The target is a bacterial peptidyl-prolyl cis-trans isomerase.

Target sequence: MSKMYTSPPELRIDPAKNYTATLQTNKGEVEVEFFPADAPNTVNNFVCLAEDGYFDETPFHRIVKGFVIQGGDPTGTGSGGPGYQFNDETVTRDYERGILAMANAGPNTNGSQFFIVLDDLRGRLPKNYTIFGRVTGGLDVVDAIAETPTASGRSGEKSTPTEPVTLEKVTVSES

Starting nanobody binder, numbered sequentially rather than by an antibody scheme: DVQLQASGGGSVQAGGSLRLSCVASQNVSSFLSTGWYRQVPGSQRERVALIRNGKIYYAGSVEGRFTISRDNAKNSIYLQMNNLKPEDSAVYYCRALGEQFYWGQGTQVTVSS

The two are predicted to dock like this:
């Protein structure tokens, strides 16, 4: 069988340890810290995919100014994922600027797509999207990605980038 | 759905050459990306070479020595590896992106001093 994945990765991280990552983009680097105690399965999924090179050269395919930048779909269509889905984890934090959260298609449909919150979304976004980390450096790079020109997609939302904006590599550190 | 079969690994002396082949079960021009990765036991898979949207990317450690290519007529993706070094020893995997990622089986490359 040639499929890269058939099921969510088994837990490999230690939720009691600290996990950080550098997201190398064509606009610069973004530093993030993860919340493995809050969302151990989600952090484990992201870390395992990152270490497999899953996110290499993936686009930020949906950019909504003042709201989110979204990526983690290697196809760039908004429909792609790793070939499995896994459960939500309880949202205990607010959607503040710089939060990393999982995109989904309804309850318990997490795959690989994620978004970074651009602005305070308290009261605008229900707590249905597992929060698994936050930006600790390079918010100016996140803003540069968010300023990419966009066109209307199939939904009518002006969110489809008209220029390349790419997550080139994710490098994870444990401590 | 998609099957990839990698071959062409083997043992070679440092400075030698090998050519890896990866035959796909469907038209290779239909993939959004194709590439080669390598892995030493206990380490992360390392991207070696990637073709995406007509652009080619190489790891810095192999640039100038390795060349990735496609042959649409043979449904094949190749990695030409010249001037091989002992640190190139690894299991090499081809990868293709259709609706999702697909991997070939690994092919062992061993470079002796």
């Amino acid at each position: 069988m040639s499929k890269m994945y058939t099921s969510p990765p088994e837990l490999r991280i230690d939720p009691a340890k600290n996990y950080t990552a550098t997201l190398q983009t064509n606009k610069g680097e973004v530093e993030v810290e993860f919340f493995p105690a809050d969302a151990p399965n989600t952090v484990n999924n992201f870390v395992c995919l990152a270490e497999d090179g899953y996110f290499d050269e993936t686009p930020f395919h949906r950019i909504v100014k003042g709201f989110v930048i979204q990526g983690g779909d290697p196809t760039g269509t908004g429909s792609g994922g790793p070939g499995y889905q896994f459960n939500d984890e309880t949202v205990t934090r607010d959607y503040e600027r710089g939060i990393l959260a999982m995109a989904n298609a309804g309850p318990n449909t997490n795959g690989s797509q994620f978004f970074i919150v651009l602005d305070d979304l308290r009261g605008r976004l229900p707590k249905n999207y597992t929060i698994f980390g936050r930006v600790t450096g390079g918010l100016d790079v996140v803003d540069a990605i968010a300023e990419t020109p966009t066109a209307s997609g199939r939904s009518g939302e002006k969110s489809t980038p008209t220029e390349p904006v790419t997550l080139e590599k994710v490098t994870v550190s444990e401590s | 759905d998609v099957q990839l079969q990698a071959s062409g690994g083997g043992s070679v002396q440092a400075g030698g050459s090998l050519r890896l082949s990866c035959v796909a079960s469907q038209n290779v021009s239909s993939f959004l990306s194709t590439g080669w990765y390598r892995q030493v036991p206990g380490s992360q898979r390392e991207r070696v070479a990637l073709i995406r949207n007509g652009k080619i990317y190489y790891a810095g450690s192999v640039e100038g020595r390795f060349t990735i290519s496609r042959d649409n007529a043979k449904n094949s993706i190749y990695l030409q590896m010249n001037n091989l070094k002992p640190e190139d020893s690894a299991v090499y995997y081809c990868r293709a992106l259709g609706e999702q990622f697909y991997w070939g089986q690994g092919t062992q490359v061993t470079v002796s001093s």

All structures and effects on binding here are computed predictions, plausible but not measured.

## Variant 1

The binder's Tyr102, in the CDR3 loop, rests against the target's Ser2 and Lys3. After mutating tyrosine 102 to threonine, does the binder attach better?

Prediction: No, it attaches less well. No reliable bound arrangement emerges, so the value of the lost ring can only be inferred.

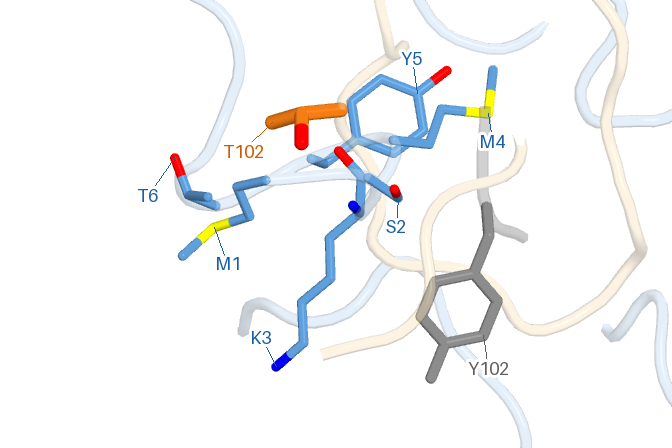
Tyrosine 102 to threonine, overlaid on the earlier pose near target Ser2 and Lys3, with the old side chain gray, the new one orange and target residues blue. These views use one predicted model apiece and draw its polar contacts as dashes; only those that persist from model to model count as bonds in the text.

## Variant 2

Phe101, also in CDR3, touches the target's Met4, Tyr54 and Pro74 and shares a backbone hydrogen bond with Met4. Does phenylalanine 101 to threonine, together with tyrosine 102 to threonine, cost any binding?

Prediction: Yes, much binding is lost. With both rings gone, the binder cannot be placed with confidence.

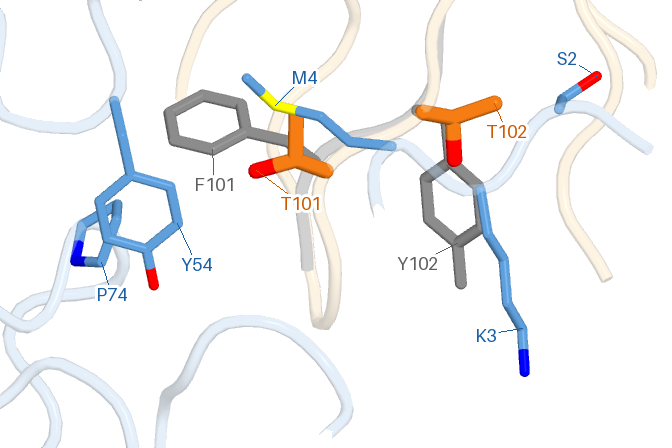
Phenylalanine 101 and tyrosine 102 to threonine, overlaid on the earlier pose near target Ser2, Lys3, Met4, Tyr54 and Pro74.

## Variant 3

With phenylalanine 101 to threonine alone, does the binder hold on more tightly?

Prediction: Seemingly not; its grip loosens greatly. The pose is again uncertain. Threonine is probably too small and polar for the target's hydrophobic patch around Tyr54.

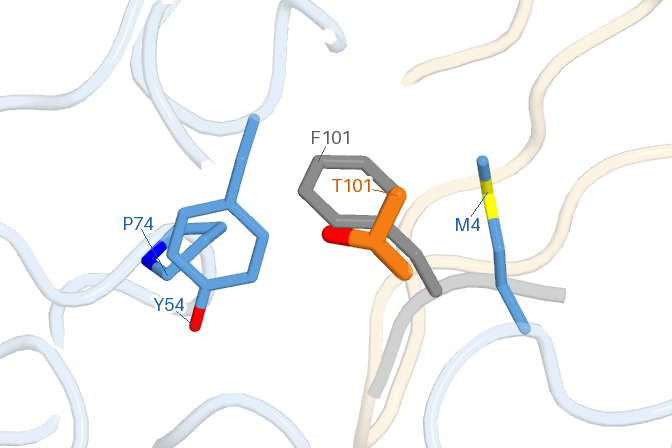
Phenylalanine 101 to threonine, with target Met4, Tyr54 and Pro74.

## Variant 4

Tyr57 in CDR2 lies against the target's Glu57, while Gly98 in CDR3 grazes the target's Thr75. How do tyrosine 57 to lysine and glycine 98 to leucine affect the bound state?

Prediction: The bound state is stabilised, and both mutations are carried forward. Lys57 keeps the packing and adds salt bridges to the target's Glu57 and Glu168, while Leu98 still only grazes Thr75. Charge pairing is a plausible explanation, but neither mutation is tested alone.

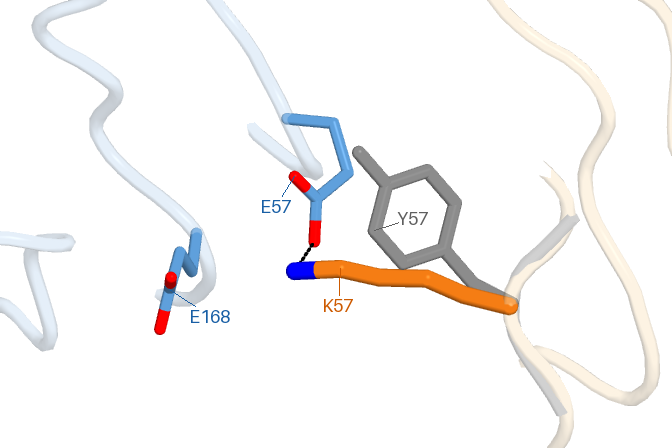
Tyrosine 57 to lysine, with target Glu57 and Glu168.

## Variant 5

In the best design so far, Tyr102 still touches the target's Ser2 and Lys3. What's the likely effect of tyrosine 102 to threonine now?

Prediction: Likely a loss in binding. Thr102 meets the target's Met4 instead, and the binder's Phe101 loses its backbone bond to that residue. New hydrogen bonds form along the target's N-terminus, but apparently do not make up for the missing ring.

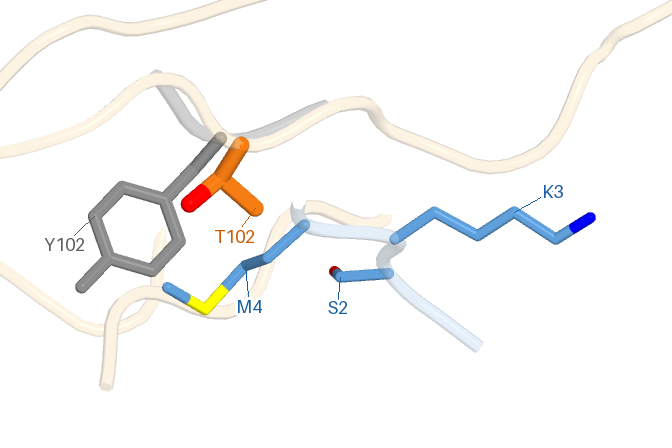
Tyrosine 102 to threonine, with target Ser2, Lys3 and Met4.

## Variant 6

In CDR3, Arg95 hydrogen-bonds to the backbone of the target's Gly53, and Leu97 sits against the target's Pro74 and Thr75. Does the binder attach better after arginine 95 to tyrosine and leucine 97 to isoleucine?

Prediction: No, it attaches far less well. There is no dependable pose to inspect. Losing arginine's hydrogen bond, reshaping the hydrophobic contact, or both could be responsible.

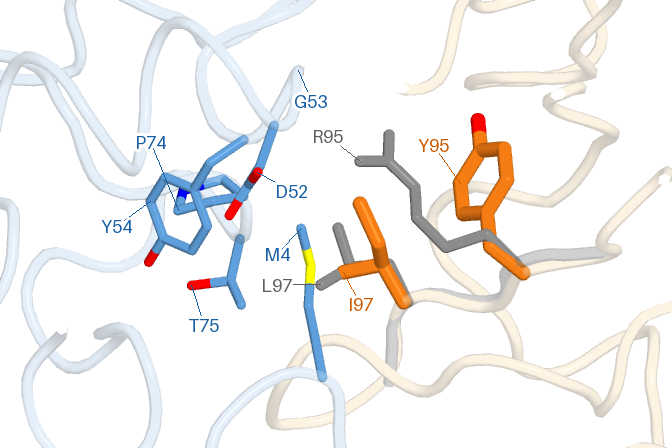
Arginine 95 to tyrosine and leucine 97 to isoleucine, overlaid on the earlier pose near target Gly53, Pro74 and Thr75.

## Variant 7

The binder's Phe101 still contacts the target's Met4, Tyr54 and Pro74. With Lys57 and Leu98 in place, does phenylalanine 101 to threonine cost anything?

Prediction: Yes, a great deal of binding is lost. Thr101 touches the target's Tyr5 and Tyr54, giving up Met4 and Pro74. It probably offers these rings too little nonpolar surface.

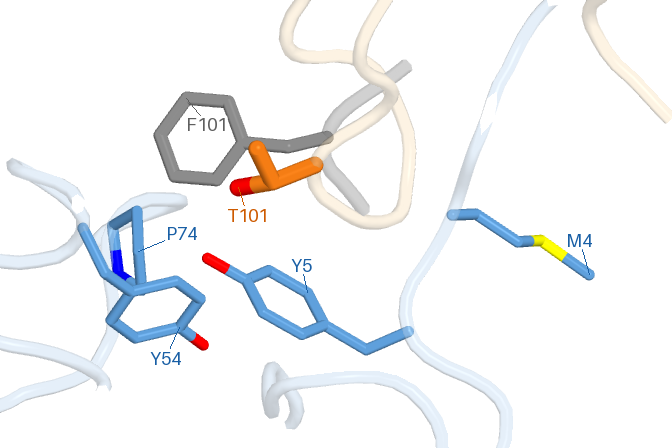
Phenylalanine 101 to threonine, with target Met4, Tyr5, Tyr54 and Pro74.

## Variant 8

The binder's Arg95 donates a hydrogen bond to the target's backbone at Gly53. Does the arginine 95 to tryptophan variant hold on more tightly?

Prediction: Seemingly not; its grip is much looser. No trustworthy pose is found. A rigid, bulky ring probably cannot reach the backbone as the long, flexible arginine does.

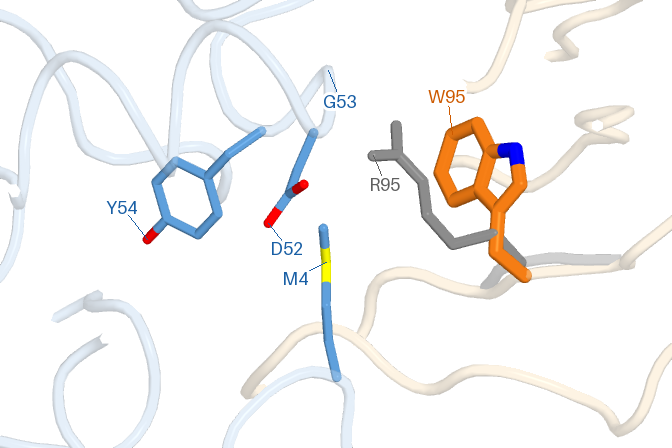
Arginine 95 to tryptophan, overlaid on the earlier pose near target Asp52, Gly53 and Tyr54.

## Variant 9

Leu50 in CDR2 leans on the target's Glu57, and the binder's Phe101 covers the target's Tyr54 patch. What do leucine 50 to isoleucine and phenylalanine 101 to threonine do to the bound state?

Prediction: It is strongly destabilised, and its geometry is uncertain. Thr101 is already damaging alone, so this says little about Ile50.

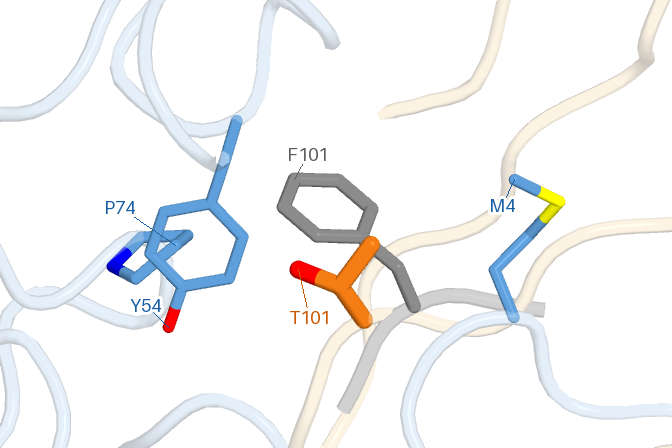
Phenylalanine 101 to threonine, with target Met4, Tyr54 and Pro74.

## Variant 10

The binder's Leu50 touches the target's Glu57, and its Tyr102 touches the target's Ser2 and Lys3. What's the likely effect of leucine 50 to isoleucine with tyrosine 102 to threonine?

Prediction: Likely a large loss in binding. Ile50 keeps the Glu57 contact, while Thr102 again shifts to the target's Met4. The loss exceeds that from Thr102 alone, suggesting that isoleucine adds a cost, though the contacts do not show why.

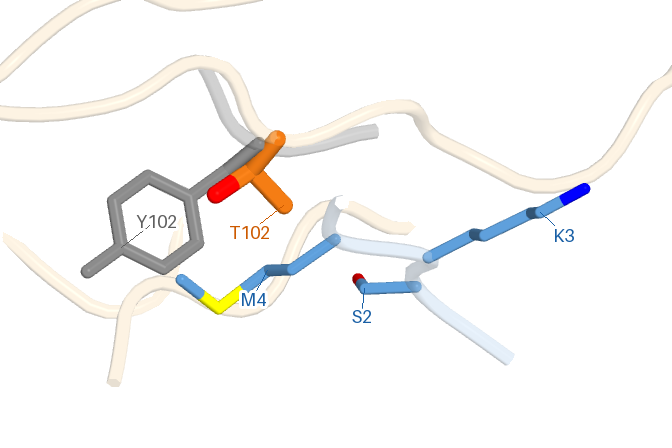
Tyrosine 102 to threonine, with target Ser2, Lys3 and Met4.

## Variant 11

The binder's Phe101 lies against the target's Met4, Tyr54 and Pro74, with a backbone bond to Met4. After phenylalanine 101 to leucine, does the binder attach better?

Prediction: Yes, it attaches better, and this becomes the best design so far. Leu101 touches the target's Tyr5 and Tyr54. In the binder's framework, Arg45 gains a backbone bond to the target's Glu51 and contact with Asp52, and Tyr37 settles against the target's Asp56.

Threonine reaches the same two tyrosines and also gives up the Met4 bond, so leucine's larger hydrophobic surface probably makes the difference.

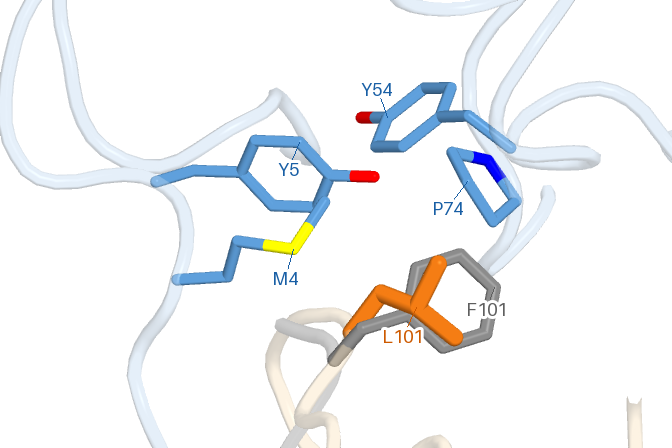
Phenylalanine 101 to leucine, with target Met4, Tyr5, Tyr54 and Pro74.

## Variant 12

The binder's Leu50 still rests on the target's Glu57. Does leucine 50 to isoleucine alone cost any binding?

Prediction: Yes, binding falls sharply. Ile50 makes no consistent contact with the target, and the binder's Arg45 comes near the like charge of the target's Lys3. Branching close to the backbone may fit poorly here and shift the binder.

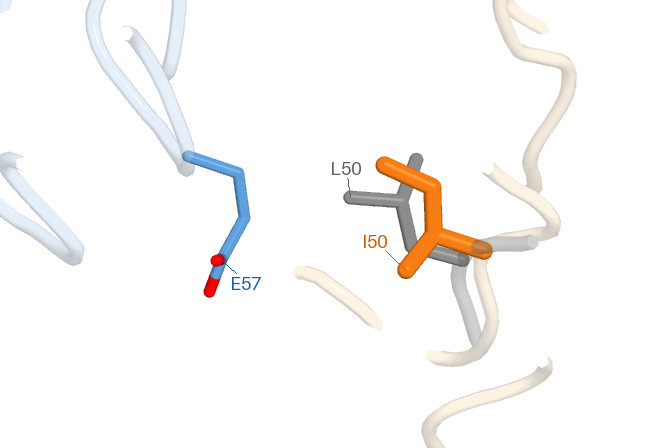
Leucine 50 to isoleucine, with target Glu57.

## Variant 13

At the same contact with the target's Glu57, does the leucine 50 to serine variant hold on more tightly?

Prediction: Seemingly yes, and the mutation is kept. Ser50 hydrogen-bonds to Glu57, while the binder's Lys57 stops packing against that residue but retains its salt bridge. A small hydroxyl group likely suits the carboxylate better than either hydrocarbon side chain.

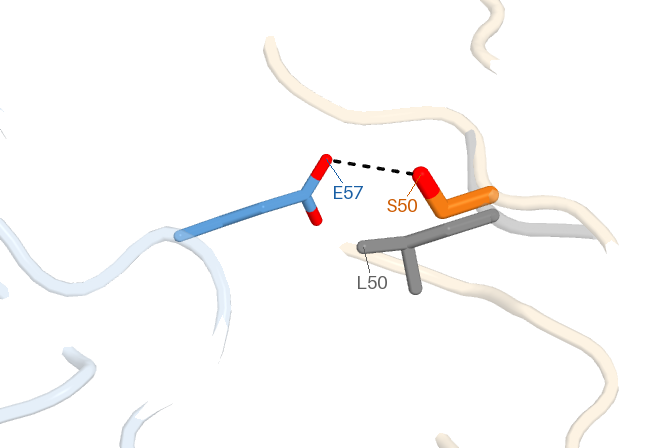
Leucine 50 to serine, with target Glu57.

## Variant 14

The binder's Leu97 covers the target's Pro74 and Thr75, and its Tyr102 now touches only the target's Lys3. How would you characterise the impact of leucine 97 to serine and tyrosine 102 to phenylalanine on the bound state?

Prediction: It is greatly destabilised, with no reliable pose. Losing leucine's hydrophobic contact is a plausible cause, but its effect cannot be separated from that of removing tyrosine's hydroxyl.

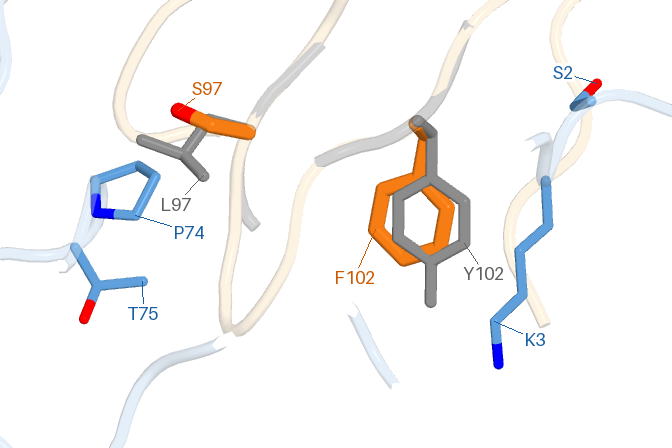
Leucine 97 to serine and tyrosine 102 to phenylalanine, overlaid on the earlier pose near target Ser2, Lys3, Pro74 and Thr75.

## Variant 15

Arg52 in CDR2 hydrogen-bonds to the backbone of the target's Pro74. What's the likely effect of arginine 52 to valine?

Prediction: Likely a large loss in binding. Val52 only brushes the target's Glu57, and the binder's Lys57 loses its salt bridge to the target's Glu168. Valine's short side chain cannot donate a hydrogen bond, which probably loosens this part of the interface.

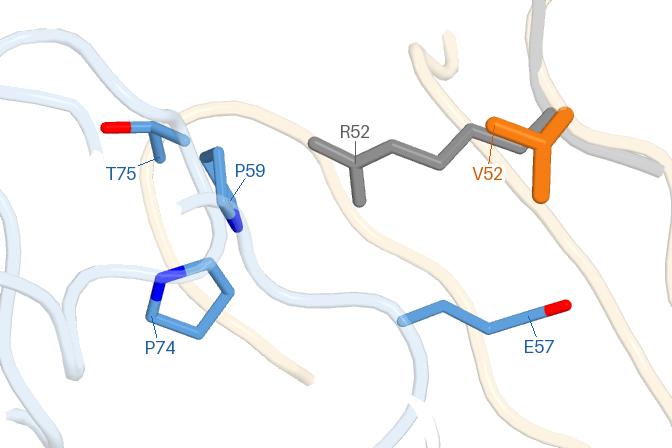
Arginine 52 to valine, with target Glu57, Pro59, Pro74 and Thr75.

## What the target wants

The best design overall is variant 13, predicted to bind far better than the start. It carries leucine 50 to serine, tyrosine 57 to lysine, glycine 98 to leucine and phenylalanine 101 to leucine.

Final sequence: DVQLQASGGGSVQAGGSLRLSCVASQNVSSFLSTGWYRQVPGSQRERVASIRNGKIKYAGSVEGRFTISRDNAKNSIYLQMNNLKPEDSAVYYCRALLEQLYWGQGTQVTVSS

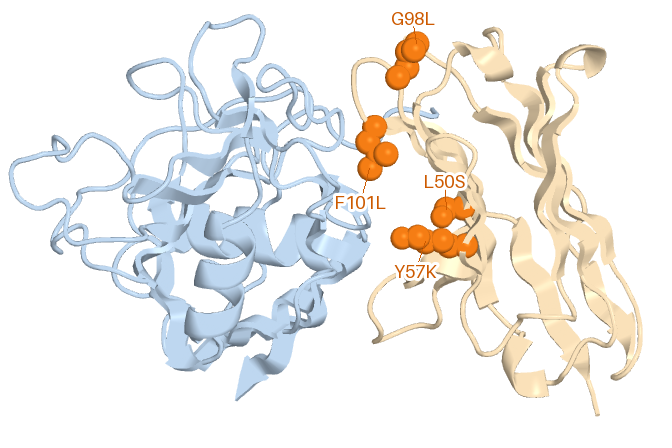
The final complex, with the target pale blue, the binder pale orange and the side chains that differ from the start as orange spheres.

The predictions favor polar and positive partners for the target's acidic patch at Glu57 and Glu168: a small hydrogen-bonding residue at binder position 50, and lysine at 57, though that is only tested alongside Leu98. They also favor keeping the binder's long hydrogen-bond donors, Arg52 and Arg95, which reach the target's backbone at Pro74 and at Gly53 and Tyr54, respectively.

For packing, they favor leucine at binder position 101 against the target's Tyr54, tyrosine at 102 beside the target's Lys3 and, less certainly, leucine at 97 over the target's Pro74 and Thr75. Framework residues Tyr37, Gln44, Arg45, Arg47 and Trp103 add modelled contacts but are never varied. The predictions argue against threonine at binder positions 101 or 102, isoleucine at 50, valine at 52 and a bulky aromatic ring at 95.